Student: Which residue stands out at this site?

Tutor: An arginine on one of the target's helices, which meets polar, acidic and greasy side chains of the starting minibinder. The target is a helix-turn-helix protein from Akkermansia glycaniphila. All structures and binding outcomes here are computed predictions, not measurements.

Student: The target reads: MKKGQNIIGAQVRKRRNQLHLSQNRFATSCQLNGWQLSRETLSKIEAGLRCVTDAETLFLSQMLSCPVNYLMEGAQHDNILQAMRHSRDTGDGTAEHLEHDA

The starting binder reads: SEEEKMAILEALYDAMSAVIKSLLKEVAGELSEEDRDELEDALNNIKLDAIEEAQDIVDEEDAEEMMEALERAFDEFVRQARATVREYLRRRQ

In silico complex, binder last:
Amino acid sequence: MKKGQNIIGAQVRKRRNQLHLSQNRFATSCQLNGWQLSRETLSKIEAGLRCVTDAETLFLSQMLSCPVNYLMEGAQHDNILQAMRHSRDTGDGTAEHLEHDA
Amino acid sequence: SEEEKMAILEALYDAMSAVIKSLLKEVAGELSEEDRDELEDALNNIKLDAIEEAQDIVDEEDAEEMMEALERAFDEFVRQARATVREYLRRRQ
């Protein structure tokens, strides 16, 4: 994932495939454990087209039986900055009190 | 602009998602629930691979060349998706 709204999507996809879980089956497992995650939303997370919170990241690491650091691997500095910008744009909508989003 | 590149990727993702939804509708009732789930997963993997490749395409400086490459990538996605559907149907027949 080179550009996106999160930095974990590529590793989520990679780990899910290592476990031989379809998106539907993994999403169902998440739902049974308390997060009403649709397959569509999971797919957007994996594509980097949806922001993820720290809590969601931890939840995913637990469901994928991997450390959070595994999900963060490979993130490049520019990808991190892009995810931070999208989080600010969708999160609070506070204008440039975000200022310095660089 | 990075915002324009992101919007292009989102539009491409949505278009590919619509194609997958249409293909799955065409085979509704032709596959077991388990085989449909496997097909859906396979089609979404093709989509995600195509989106990953498109991230390099949107960095192309020549807008005309970029748009032509995006069109080819979408057409290739559709071709691959249809081939995958045919494969799953053939396995069940």
């Amino acid at each position: 994932m080179k550009k996106g709204q999160n930095i974990i999507g590529a590793q989520v996809r990679k780990r899910r495939n290592q476990l031989h879980l379809s998106q539907n089956r993994f999403a169902t497992s998440c739902q049974l454990n308390g997060w009403q995650l649709s397959r569509e939303t999971l797919s957007k997370i994996e594509a980097g087209l949806r922001c993820v919170t720290d809590a969601e990241t931890l939840f995913l690491s637990q469901m994928l039986s991997c450390p959070v650091n595994y999900l963060m691997e490979g993130a490049q500095h520019d990808n991190i900055l892009q995810a931070m910008r999208h989080s600010r744009d969708t999160g609070d909508g506070t204008a440039e009190h975000l200022e310095h989003d660089a | 602009s990075e915002e324009e590149k992101m919007a292009i990727l989102e539009a491409l993702y949505d278009a590919m998602s619509a194609v997958i939804k249409s293909l799955l509708k065409e085979v509704a009732g032709e596959l077991s629930e388990e085989d449909r789930d496997e097909l859906e997963d396979a089609l979404n993997n093709i989509k995600l691979d195509a989106i990953e490749e498109a991230q390099d395409i949107v960095d192309e400086e020549d807008a005309e060349e970029m748009m032509e490459a995006l069109e080819r990538a979408f057409d290739e996605f559709v071709r691959q998706a249809r081939a995958t559907v045919r494969e799953y149907l053939r396995r069940r027949q």

What about N to G at position 45 and D to N at position 49, on the binder's second helix?

Tutor: Predicted affinity is about unchanged, so the start remains the working design. Both face that arginine, the target's R13. G45 keeps a backbone hydrogen bond to it, and N49 replaces a salt bridge with a hydrogen bond.

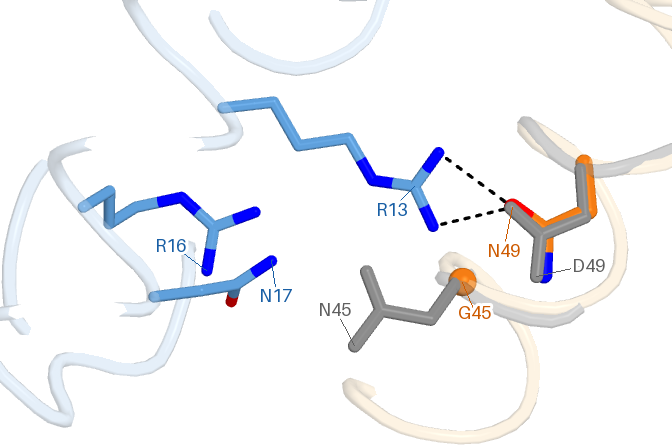
N to G at 45 and D to N at 49 near target R13, with old side chains gray, new ones orange and target residues blue. Throughout, dashed lines are the polar contacts of just the one model drawn; the description keeps to bonds found in a majority of the models.

Student: K to T at position 47 and Q to K at position 55, on the same helix?

Tutor: This candidate ranks better and becomes the working design. T47 removes a positive charge near the target's R39, probably easing repulsion. K55 hydrogen bonds to the target's backbone at K3 and A47, where glutamine reached K2 and K3. Either edit could be responsible.

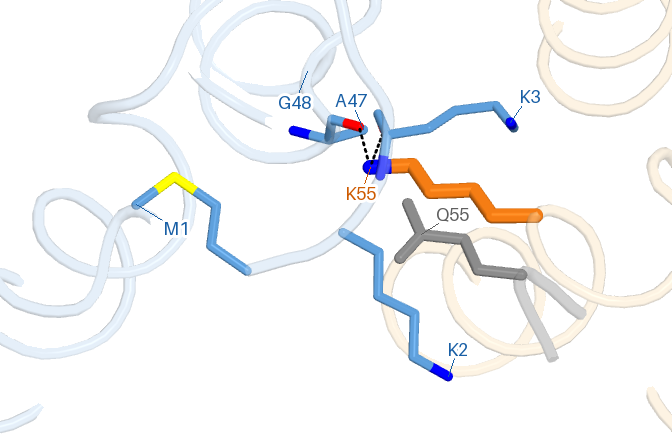
Q to K at 55, near target K2, K3 and A47.

Student: L to E at position 9, on the first helix, and D to L at position 49?

Tutor: They are expected to hurt greatly, and the binder cannot be placed reliably. The pair puts a charge beside the target's greasy L49 and removes an acid from its R13, both plausible mismatches.

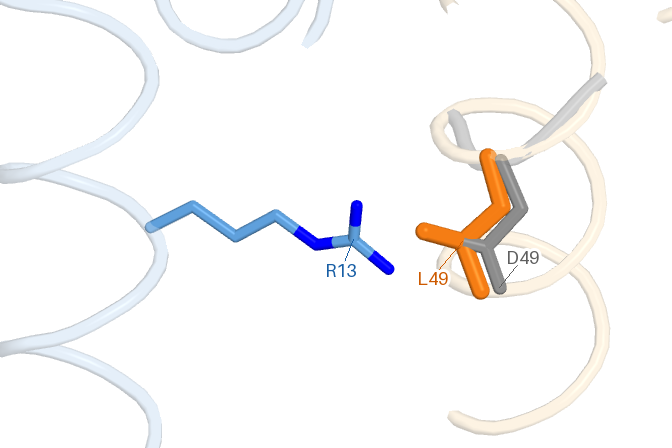
D to L at 49, overlaid on the earlier pose near target R13.

Student: K to F at position 21 and N to Q at position 45?

Tutor: Predicted affinity is far lower, with the placement uncertain. K21 only grazed the target's E40, while N45 hydrogen bonded to its R13, where glutamine may be too long.

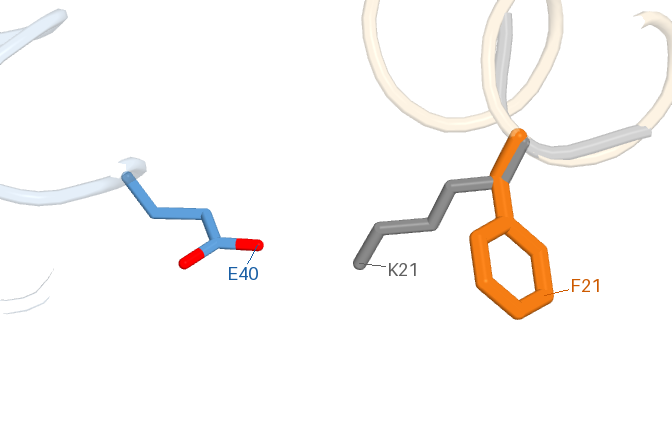
K to F at 21, overlaid on the earlier pose near target E40.

Student: E to D at position 10 and E to K at position 52?

Tutor: This ranks much worse and yields no trustworthy complex. Both glutamates only brushed the target, so contacts explain little, though K52 might be repelled by the target's K2.

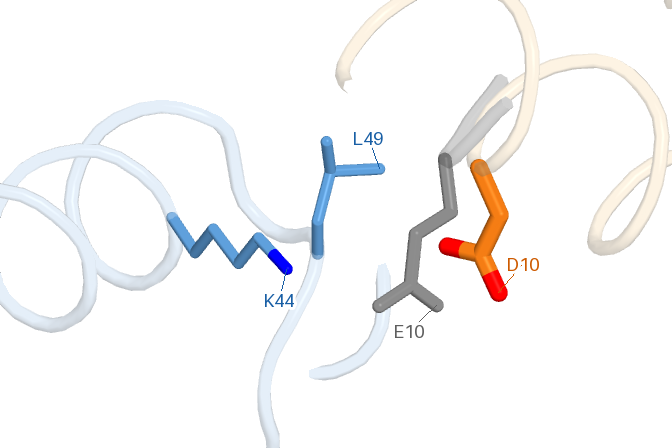
E to D at 10, overlaid on the earlier pose near target K44 and L49.

Student: N to D at position 44 and L to V at position 48?

Tutor: The pair is computed to be unfavorable. D44 gains salt bridges to the target's R13 and R39 but sits near its acidic E46. The shorter V48 no longer reaches the target's A47, and the binder's D49 loses its salt bridge.

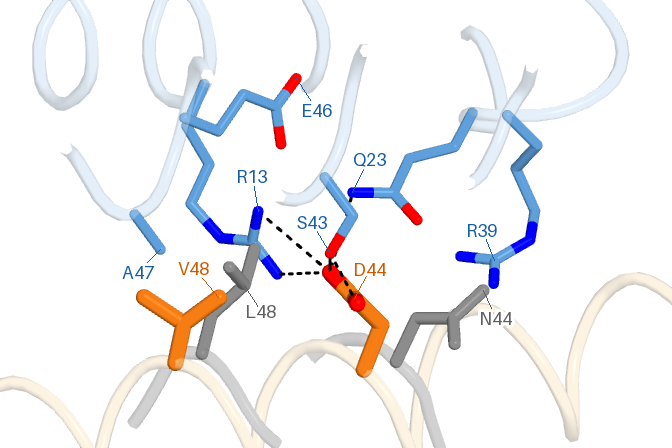
N to D at 44 and L to V at 48, near target R13, R39, E46 and A47.

Student: D to H at position 37 and N to Q at position 44?

Tutor: Binding is predicted to be much weaker. H37 gives up a hydrogen bond to the target's S22 and a salt bridge to its R25. Q44 merely skims the target's Q23 and R39, which asparagine hydrogen bonded, so length seems to matter.

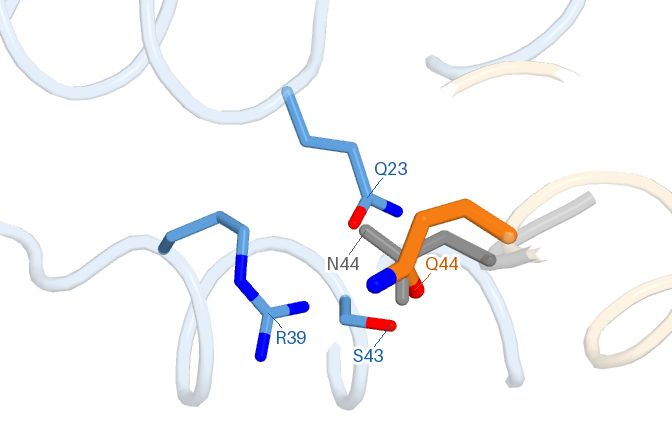
N to Q at 44, near target Q23, R39 and S43.

Student: D to W at position 14 and N to W at position 45?

Tutor: They are expected to hurt badly, leaving the binding mode unclear. D14 paired with the target's K44 and N45 with its R13. Bulky rings probably suit neither polar spot.

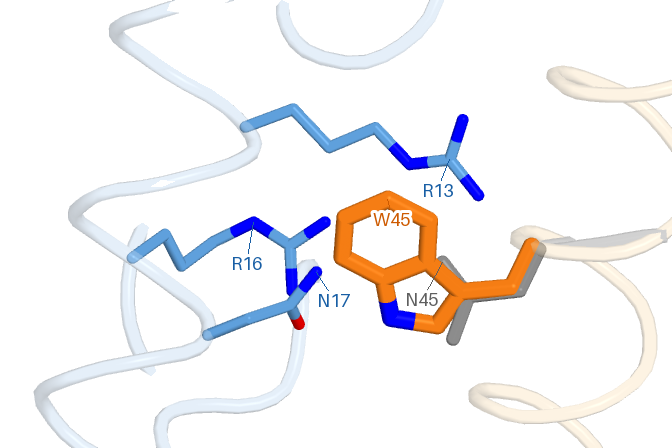
N to W at 45, overlaid on the earlier pose near target R13, R16 and N17.

Student: Y to H at position 13 and N to D at position 45?

Tutor: Predicted affinity is higher, and both enter the working design. Like tyrosine, the smaller H13 hydrogen bonds to the target's S43 and rests against its K44 and L49. D45 turns hydrogen bonding with the target's R13 into a salt bridge.

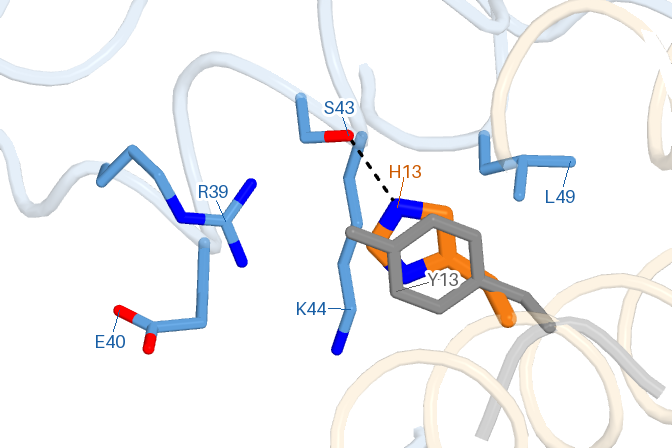
Y to H at 13, near target S43, K44 and L49.

Student: H to F at position 13 and D to N at position 41?

Tutor: It ranks about the same, so neither is adopted. F13 keeps the packing but cannot hydrogen bond to the target's S43, while N41 adds a bond to the backbone of its Q23. These may cancel out.

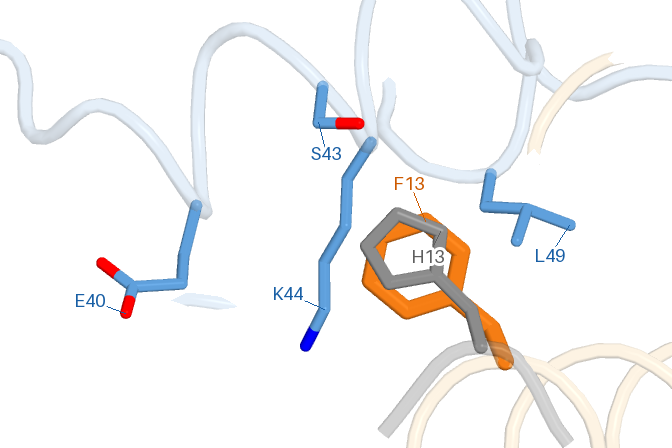
H to F at 13, near target S43, K44 and L49.

Student: D to N at position 45 and D to R at position 59?

Tutor: Predicted affinity holds steady, and the working design stays. N45 hydrogen bonds to the target's R13 again, suggesting that charge is optional here. Position 59 hardly reaches the target's K3 either way.

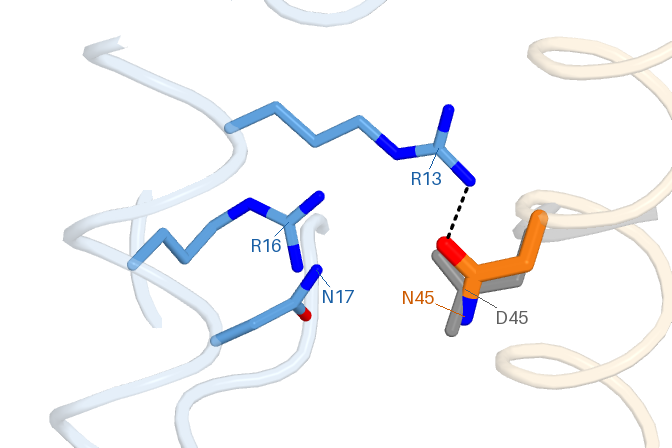
D to N at 45, near target R13, R16 and N17.

Student: D to Y at position 37 and D to S at position 41?

Tutor: These are computed to be very unfavorable, with no dependable structure. D37 lay near the target's R25 and D41 against its S22. Losing both acids may be costly beside this positively charged patch.

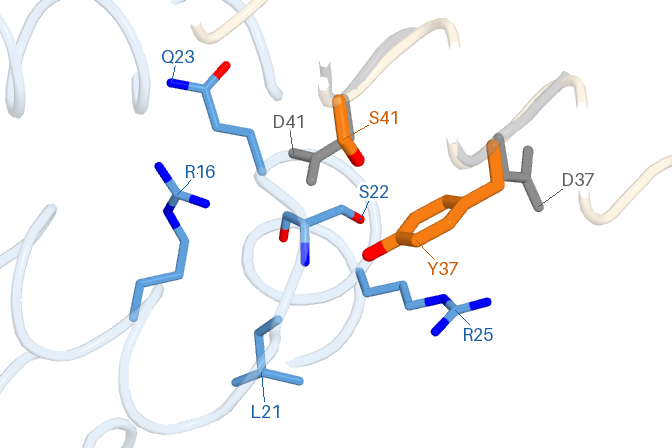
D to Y at 37 and D to S at 41, overlaid on the earlier pose near target S22 and R25.

Student: H to F at position 13 with D to E at position 62, in a loop?

Tutor: This is predicted to bind more weakly. Position 62 makes no lasting contact before or after. F13 again drops the bond to the target's S43, and the binder's E10 lets go of the target's K44, making the ring swap the likelier cause.

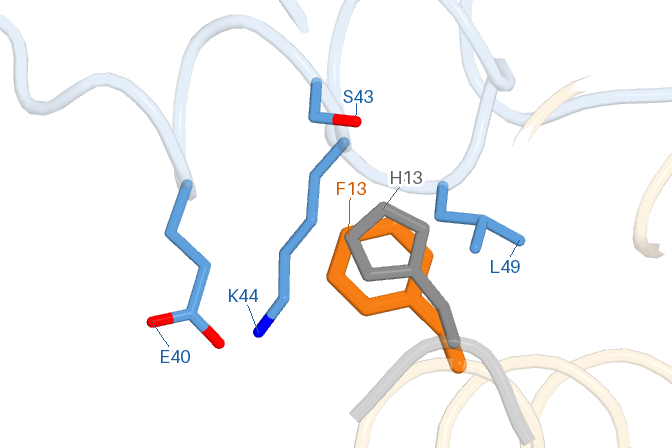
H to F at 13, beside target E40, S43 and K44.

Student: E to D at position 40 and D to L at position 45?

Tutor: Predicted affinity is much lower, and the docking is doubtful. E40 hydrogen bonded to the target's N24, and leucine cannot replace the salt bridge from D45 to the target's R13.

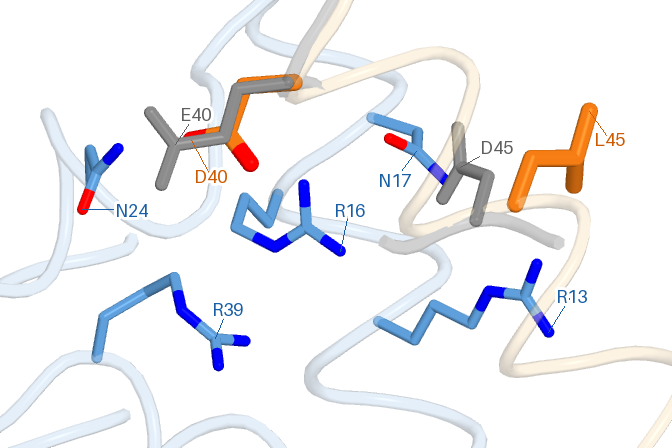
E to D at 40 and D to L at 45, overlaid on the earlier pose near target R13 and N24.

Student: E to D at position 40 with L to F at position 48?

Tutor: That ranks worse. D40 still bonds to the target's N24, and F48 covers its R13, E46 and A47 as leucine did. However, the binder's D49 loses its salt bridge to that arginine, perhaps through crowding by the ring.

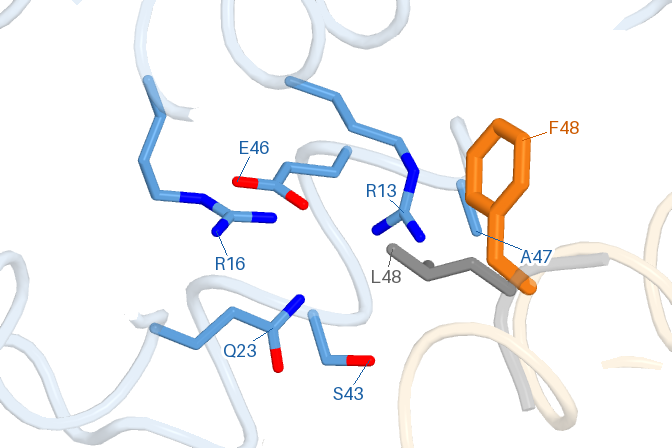
L to F at 48, near target R13, E46 and A47.

Student: E to L at position 40 and D to H at position 41?

Tutor: They are expected to hurt severely, and no convincing arrangement emerges. Leucine cannot hydrogen bond to the target's N24, and histidine may be too bulky against its S22.

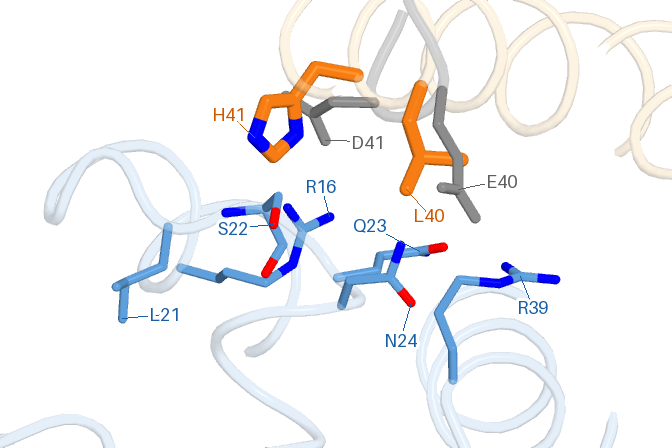
E to L at 40 and D to H at 41, overlaid on the earlier pose near target S22 and N24.

Student: L to F at position 48 and I to K at position 51?

Tutor: This ranks far worse, and the binder sits differently. F48 leaves the target's R13, E46 and A47 for its L21 and R25. I51 had bordered the target's A47 and L49, a nonpolar patch that may disfavor lysine.

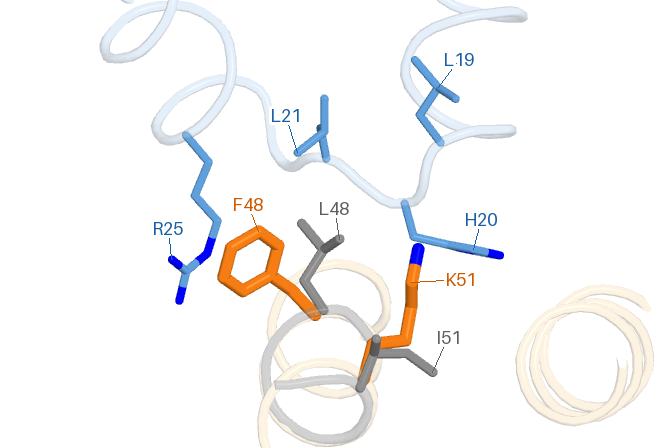
L to F at 48 and I to K at 51 near target L19, L21 and R25, with the old binder overlaid on the new pose.

Student: K to E at position 5 and D to N at position 41?

Tutor: The candidate is predicted to bind more tightly, and both are kept. K5 had no steady partner, whereas E5 forms a salt bridge with the target's K3. N41 stays against the target's S22 and adds hydrogen bonds to its R16 and the Q23 backbone. The credit cannot be divided.

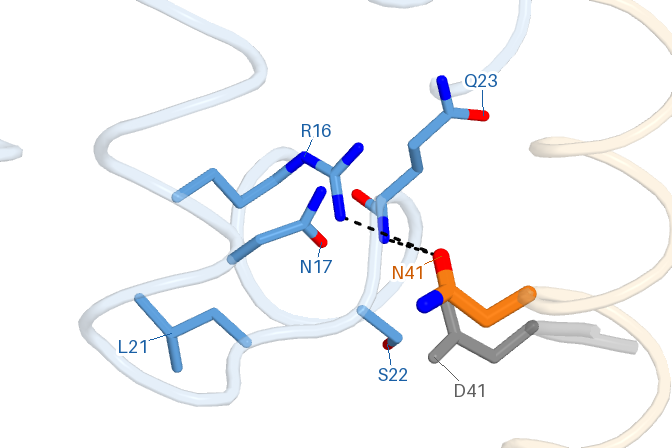
D to N at 41, near target R16, S22 and Q23.

Student: Which design is best overall?

Tutor: That one, which carries E5, H13, N41, D45, T47 and K55. It ranks far better than the start, with a confidently modelled interface: SEEEEMAILEALHDAMSAVIKSLLKEVAGELSEEDRDELENALNDITLDAIEEAKDIVDEEDAEEMMEALERAFDEFVRQARATVREYLRRRQ

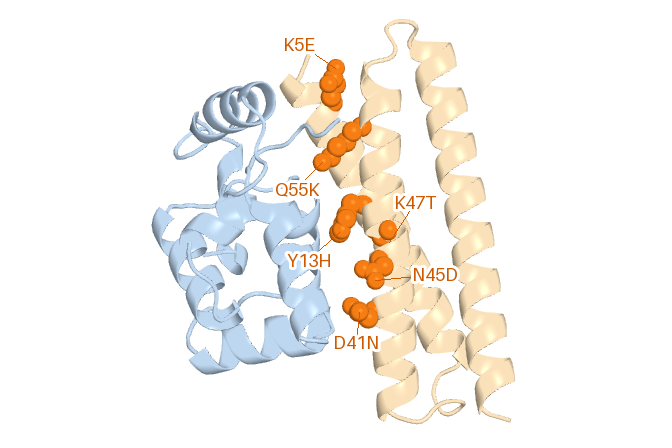
The final complex, with the target pale blue, the binder pale orange and the changed side chains as orange spheres.

Student: What does this target want from a binder?

Tutor: The predictions favor well-placed acids: binder positions 45 and 49 at the target's R13, 5 at K3, 10 and 14 at K44, 37 at R25, and 40 at N24 and R39. Asparagine also serves at 45, and suits 41 and 44 beside the target's Q23. Binder position 13 appears to prefer a ring that can hydrogen bond, 48 a leucine, and 55 a lysine reaching the target's backbone.

They disfavor large or greasy residues at 45, larger or smaller replacements at 48, and charges beside the target's L49, and hint at avoiding lysine at 47. Since the edits came in pairs, each single preference remains an inference.